A lysine on a helix of zebrafish Isthmin-1 stood out in the binding site, where three tyrosines and a glutamate from the starting antibody Fv converged on it. All structures and binding effects described here were computed, and none has been tested by experiment.

Target: LFGVDTDSCERWMNCKSEFLKKYMSKVATDLPSCPCFYPTEVAYSTADVHDANTKRNFRWKDASGPKEKLEIYKPTARYCIRSMLTLESTTLAAQHCCYDDSMKLITRGKGAGTPNLISTEFSADLHYKVDILPWIICKGDWSRYNHARPPNNGQKCAENPQDE

Starting Fv: VH: EVQLQQSGPGLVKPSQTLSLTCAISGGSVSSYSAAWNWIRQSPSRGLEWLGQTYYRQKWVNDYAVSVKGRITINPDTSKNQFSLQLNSVTPEDTAVFYCARDELDGDWKEYFDYWGQGTLVTVSS VL: DIVMTQSPDSLAVSLGERATINCKSSQSVLYSSNDKNYLAWYQQKPGQPPNLLIYWASTRESGVPDRFSGSGSGTDFTLTISSLQAEDVAVYYCQQYYATPYTFGPGTKVEIK

Co-folded model of the target and the binder:
Amino acid sequence: LFGVDTDSCERWMNCKSEFLKKYMSKVATDLPSCPCFYPTEVAYSTADVHDANTKRNFRWKDASGPKEKLEIYKPTARYCIRSMLTLESTTLAAQHCCYDDSMKLITRGKGAGTPNLISTEFSADLHYKVDILPWIICKGDWSRYNHARPPNNGQKCAENPQDE
Amino acid sequence: EVQLQQSGPGLVKPSQTLSLTCAISGGSVSSYSAAWNWIRQSPSRGLEWLGQTYYRQKWVNDYAVSVKGRITINPDTSKNQFSLQLNSVTPEDTAVFYCARDELDGDWKEYFDYWGQGTLVTVSS
Amino acid sequence: DIVMTQSPDSLAVSLGERATINCKSSQSVLYSSNDKNYLAWYQQKPGQPPNLLIYWASTRESGVPDRFSGSGSGTDFTLTISSLQAEDVAVYYCQQYYATPYTFGPGTKVEIK
């Protein structure tokens, strides 16, 4: 049983290490922006998508299967993808993008993708501890958790869902 | 170490409700890292997963289609237990029933690592 | 539902000889994000609950003897007992935990010949 104190979420949010700060800086420059539409090729294999901001191609794989538990972690998303690691990657991170029933990028709200500081390709266990466990500790409060995460709408896709 | 101890009656009449309880020691029913399952075993159907309950922001249930509509799995946090209710039973529901834990977290480990001792439930008049 | 099948239904093997049990799933249980097969093997002796032997298709649970090994990927899997011992007489089940409902194979009974 992890942290049962009054605010384990606040303790996690206040944790500052020089490694984490340096790592977050590298992640921000290493990750592609999310494609504005779900690349349907990922349902069968992987998709190669050009990222205008970094001027590189990134390979993406599906992240929509039952083990993703989207009904819990991304309740308004129907599809998600993750960027794949390459030999040119400078971090262990992966971009994470989620899409609605119309295959449009969810740019905000509970269904929006959450960049992974540790790719599941590198270690599913470490990804859980670094990327998922903080959400659990924060009782599903993505607003506090997402404050510290890199952005994923660098292509300036239409905002979805509409702001109320 | 997690241990699961089952209790409940071994004889149930047709059309009635089967009720079993699984008590947990060495862990918490509300743990974020575990799911709590019921599985039954009969000579004709073998091992059959019936459903699970687990806690995230709220209690989540997932039931096998074959028993959906008749089954309820309830946690009891005050007693650190979870229960099975299976409505409208017939002799074909006769089986050994097991409660079991799987681990939800980490590497998405959802295999059953701890099992209760089993309870033979016979459905007959 | 992912249907699991096993072969053979029963198997008689001399002490010290190899026993081989096959399991097939109707859909792949390989998860592309982490390249793991969500396939487990259990041993069940009379009057006892199933006991976990292998998970992720090939990883032995703590305390399981080296003579038990699992292999395979996707839809086809094998449990091998390299040198059968008297205490290995049991029914062996495969189980997928890729998607609910979690489903089990029908079992393979292993006996001493």

Binder residues carry H: (heavy chain) or L: (light chain), and target residues have no prefix. Numbering is sequential along each chain and follows no antibody scheme. Each step was made on the current lead, initially the starting Fv.

## Step 1: H:Q57G

In CDR-H2, H:Gln57 lay against Trp135, Lys139 and Gly140 and hydrogen-bonded to the Lys139 backbone. After H:Q57G, the binder was predicted to bind tighter and became the current lead. Glycine only grazed Ile136 and Lys139, while H:Tyr32 gained contact with Leu133. Removing the side chain may have let the loops settle against this hydrophobic patch.

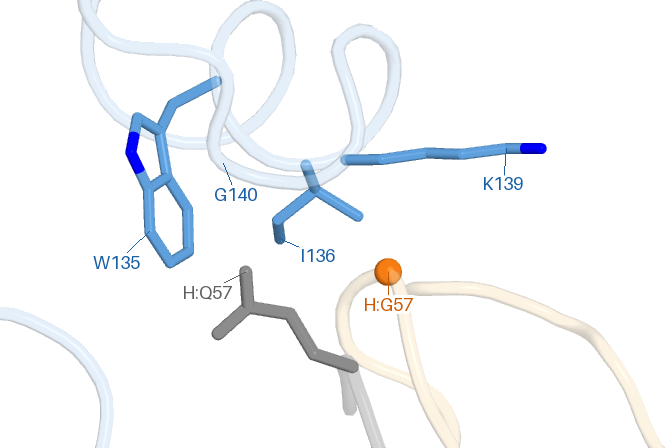
H:Q57G near Trp135, Ile136, Lys139 and Gly140, with the old side chain gray, the new residue orange and target residues blue. The close-ups each come from a single predicted structure, whose polar contacts are dashed; the description keeps to bonds found in a majority of the models.

## Step 2: H:S33N + H:V60Y + H:D105Y

H:Ser33 (CDR-H1) had no stable contact, H:Val60 (CDR-H2) brushed Ile72, and H:Asp105 (CDR-H3) rested on Tyr128. The three mutations were predicted to leave binding about unchanged and were not kept. H:Asn33 hydrogen-bonded to Tyr128, H:Tyr60 met Ile72, and H:Tyr105 covered Asp125, Tyr128 and Lys129, hydrogen-bonding to the last. These added contacts brought no evident benefit.

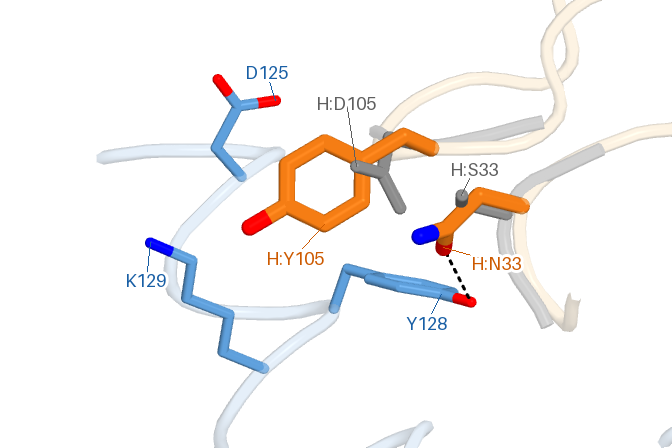
H:D105Y and H:S33N with Asp125, Tyr128 and Lys129.

## Step 3: H:W108Y

H:Trp108 in CDR-H3 lay across Lys67 and Lys69 and hydrogen-bonded to the Lys67 backbone. Per the model, binding after H:W108Y probably moved downward, so tryptophan stayed. Tyrosine still touched Lys67 but lost the hydrogen bond and Lys69, suggesting that its smaller ring could not span both lysines.

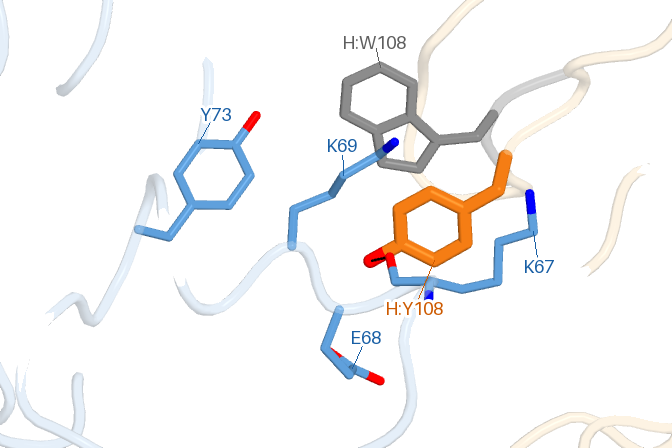
H:W108Y with Lys67, Glu68, Lys69 and Tyr73.

## Step 4: H:W108L

Leucine next replaced the same tryptophan over Lys67 and Lys69. Swapped into the current lead, H:W108L severely impaired predicted binding and was dropped. Leucine contacted Ala124 instead of the lysines. New contacts elsewhere, including H:Asp107 with Lys69, apparently could not replace a broad ring able to donate a hydrogen bond.

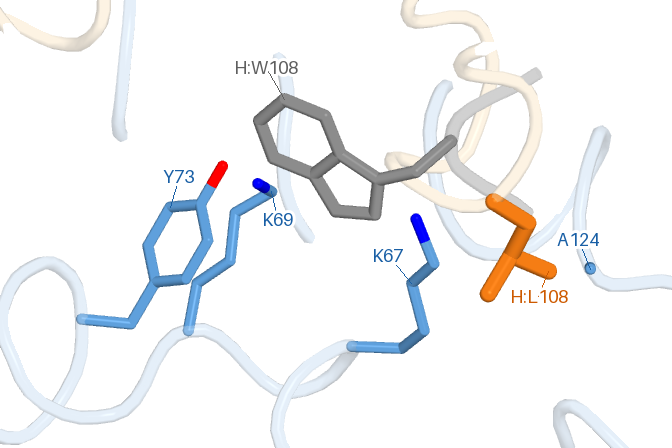
H:W108L with Lys67, Lys69, Tyr73 and Ala124.

## Step 5: H:E110Q

H:Glu110 in CDR-H3 formed salt bridges with Lys67 and Lys69. In modeled binding, the H:E110Q variant was greatly impaired and was set aside. The Fv could no longer be placed reliably on the target. Glutamine is about the size of glutamate but neutral, so the lost charge was the likely cause.

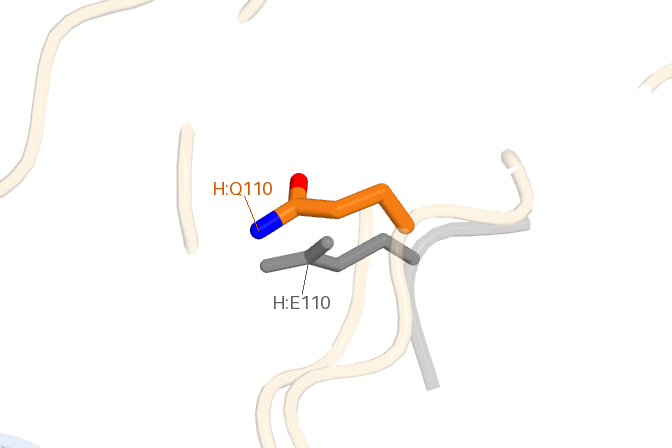
H:E110Q, with the previous binder overlaid on the new pose.

## Step 6: H:D105Y + H:G106H

In CDR-H3, H:Asp105 rested on Tyr128, and H:Gly106 skimmed Ala124, Asp125 and Tyr128. After both mutations, the binder was expected to bind far more loosely, and the current lead stood. H:Tyr105 met Tyr128 and Lys129 and H:His106 met Asp125, but H:Tyr32 lost Leu133 and its backbone hydrogen bond to Tyr128. Since H:D105Y was tolerated in step 2, albeit with other partners, crowding at H:106 seemed the likelier cause.

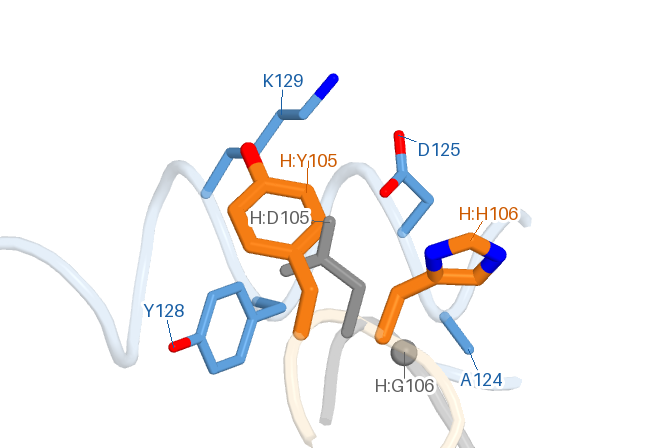
H:D105Y + H:G106H with Ala124, Asp125, Tyr128 and Lys129.

## Step 7: H:Q52K

H:Gln52 in CDR-H2 made no lasting contact with the target. H:Q52K was predicted to give a better binder and was carried forward. Lysine made no lasting contact either, but L:Tyr102 gained a hydrogen bond to Lys69. The benefit was presumably indirect, and the contacts did not establish its cause.

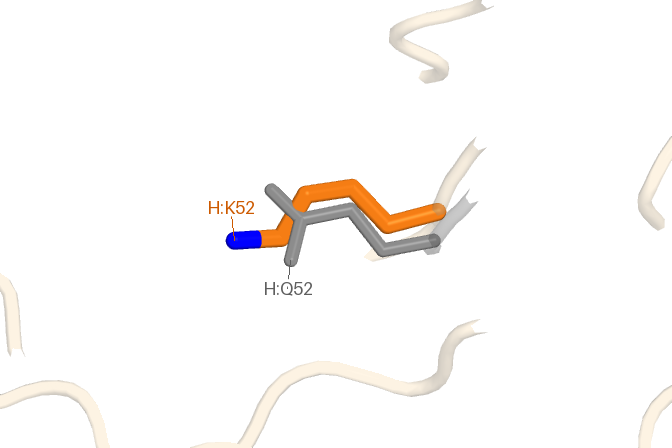
Close-up of H:Q52K.

## Step 8: L:Y98V + L:A99S

In CDR-L3, L:Tyr98 leaned on Pro66 and Lys67, and L:Ala99 on Pro66. Per the model, binding after this pair moved sharply downward, and neither mutation was kept. Both new residues only brushed Pro66, and H:Trp108 and L:Tyr31 each lost a hydrogen bond. Proline rings favor aromatic and other nonpolar neighbors, so uncovering Pro66 plausibly contributed.

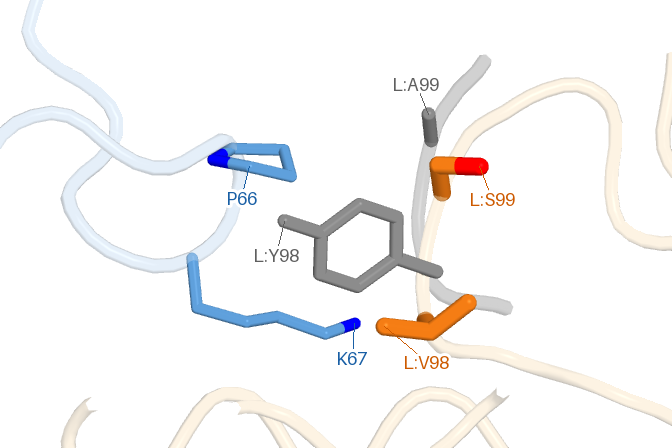
L:Y98V + L:A99S with Pro66 and Lys67.

## Step 9: L:A99F

Here L:Ala99, beside Pro66, was changed alone. Placed in the current lead, L:A99F probably impaired computed binding and was left out. Phenylalanine kept the Pro66 contact, while H:Arg56 reached Tyr128 and Trp135 and H:Asp107 came close to the like-charged Asp125. The bulky ring may have shifted the Fv unfavorably.

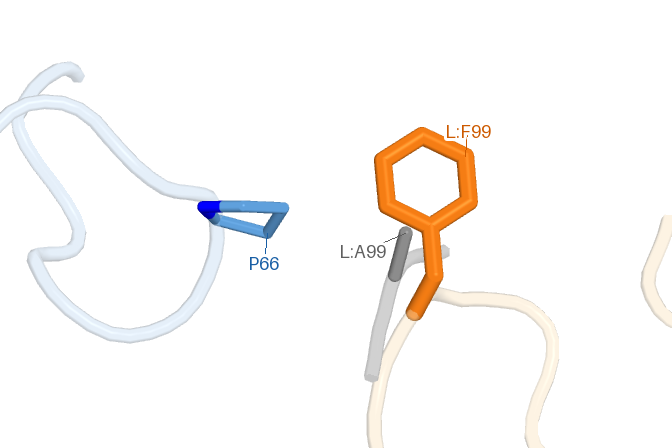
L:A99F with Pro66.

## Step 10: H:G106M + L:Y38Q

H:Gly106 grazed Ala124 and Tyr128, while L:Tyr38 in CDR-L1 flanked Lys67. In predicted binding, the double variant was much impaired and was discarded. Methionine reached Asp125 and glutamine hydrogen-bonded to Lys67, but H:Trp108 traded Lys69 and Ile72 for Lys67 and Thr120. A displaced CDR-H3 or the missing tyrosine ring could each have been responsible.

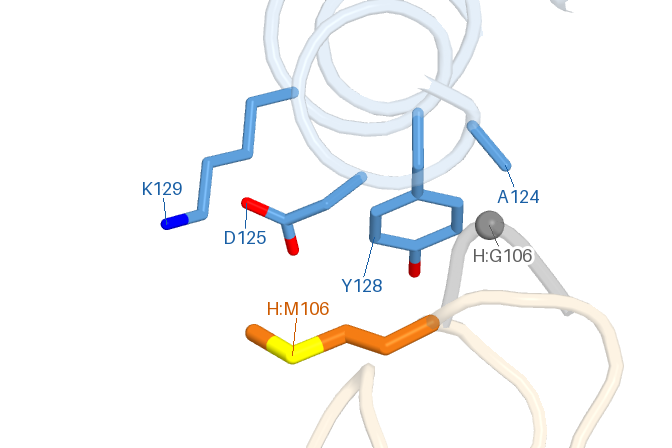
H:G106M with Ala124, Asp125, Tyr128 and Lys129.

## Step 11: H:L104I + L:A99T

H:Leu104 in CDR-H3 lightly touched Tyr128, and L:Ala99 sat against Pro66. After H:L104I + L:A99T, the binder was predicted to bind tighter and became the current lead. Both new residues kept those contacts, while H:Trp108 lost Ile72 and L:Tyr102 lost its bond to Lys69. The contacts did not explain the gain, and neither mutation could be credited alone.

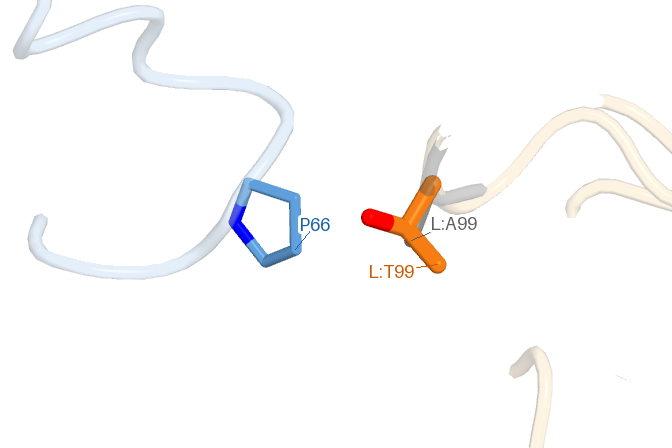
L:A99T with Pro66.

## Step 12: L:Y38E + L:Y98Q

L:Tyr38 lay along Lys67, and L:Tyr98 against Pro66. Against the current lead, the pair was predicted to give a poorer binder and was not adopted. Glutamate formed a salt bridge with Lys67, but glutamine scarcely reached Pro66. L:Tyr31 lost its hydrogen bonds to Gly65 and Glu68, and H:Lys109 its salt bridge with Asp125. The new charge pair apparently did not repay these losses.

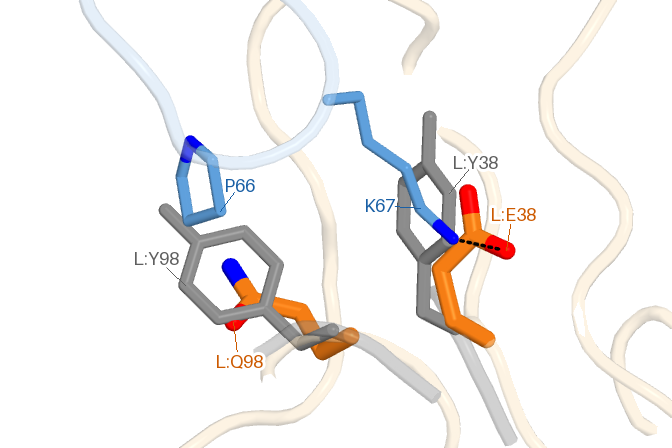
L:Y38E + L:Y98Q with Pro66 and Lys67.

## Step 13: L:Y31N + L:Y98W

L:Tyr31 in CDR-L1 nestled against Gly65, Lys67 and Glu68, hydrogen-bonding to Glu68 and the Gly65 backbone, while L:Tyr98 covered Pro66. Per the model, binding after the two mutations fell steeply, and the current lead stood. No dependable binding arrangement emerged. Lost hydrogen bonds at L:31 or excess bulk at L:98 were both plausible causes.

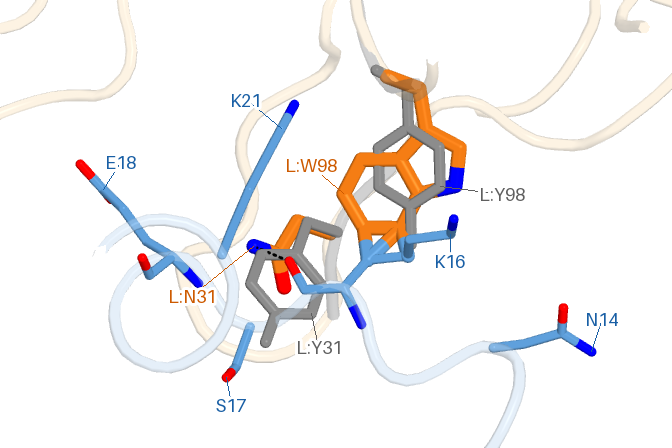
L:Y31N + L:Y98W with Asn14, Lys16, Ser17, Glu18 and Lys21, the previous binder overlaid on the new pose.

## Step 14: H:W108I

H:Trp108 now lay against Lys69 and Tyr73, its backbone hydrogen-bonded to Lys67. Swapped into the current lead, H:W108I greatly weakened predicted binding and was dropped. The placement of the Fv became uncertain. Like leucine, isoleucine probably lacked the flat aromatic face suited to this surface.

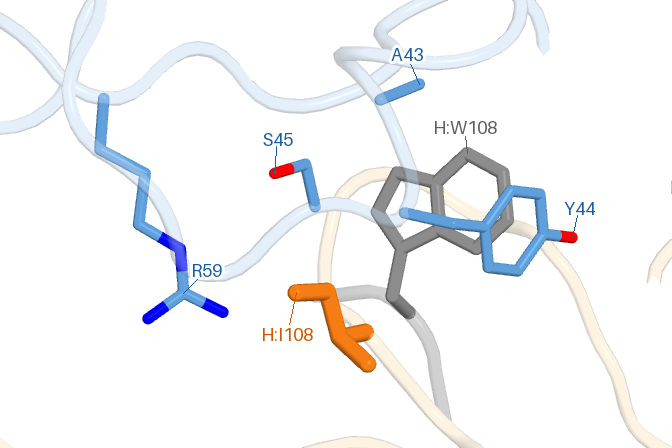
H:W108I with Ala43, Tyr44, Ser45 and Arg59, the previous binder overlaid on the new pose.

## What the predictions favored

The best design came from step 11 and carried H:Q52K + H:Q57G + H:L104I + L:A99T. It was predicted to bind far better than the start, with a confidently modeled interface.

Final Fv: VH: EVQLQQSGPGLVKPSQTLSLTCAISGGSVSSYSAAWNWIRQSPSRGLEWLGKTYYRGKWVNDYAVSVKGRITINPDTSKNQFSLQLNSVTPEDTAVFYCARDEIDGDWKEYFDYWGQGTLVTVSS VL: DIVMTQSPDSLAVSLGERATINCKSSQSVLYSSNDKNYLAWYQQKPGQPPNLLIYWASTRESGVPDRFSGSGSGTDFTLTISSLQAEDVAVYYCQQYYTTPYTFGPGTKVEIK

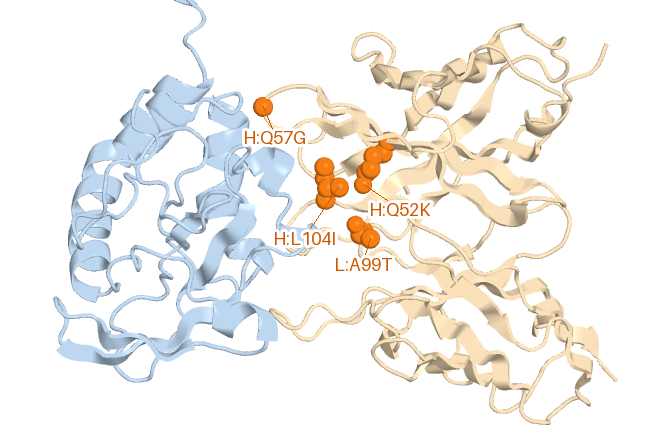
The final complex, with the target pale blue, the binder pale orange and side chains that differ from the start as orange spheres.

The predictions favored a negative charge at H:110 to pair with Lys67 and Lys69, and tryptophan beside it at H:108. Tyrosines at L:31, L:38 and L:98 covered the stretch from Gly65 to Glu68 and appeared worth keeping, although they were replaced only in paired mutations. H:Tyr32, H:Tyr54, H:Tyr55 and H:Arg56 supplied rings and a long side chain for the hydrophobic surface around Ile72, Leu133 and Ile136, but were never varied.

Glycine at H:57 and lysine at H:52 were each preferred to glutamine, and isoleucine at H:104 with threonine at L:99 was favored as a pair. The models argued against neutralizing H:110, against aliphatic residues at H:108 and, less firmly, against bulk at H:106 or L:99. A new hydrogen bond or salt bridge to Lys67 did not rescue variants that gave up a tyrosine ring beside it.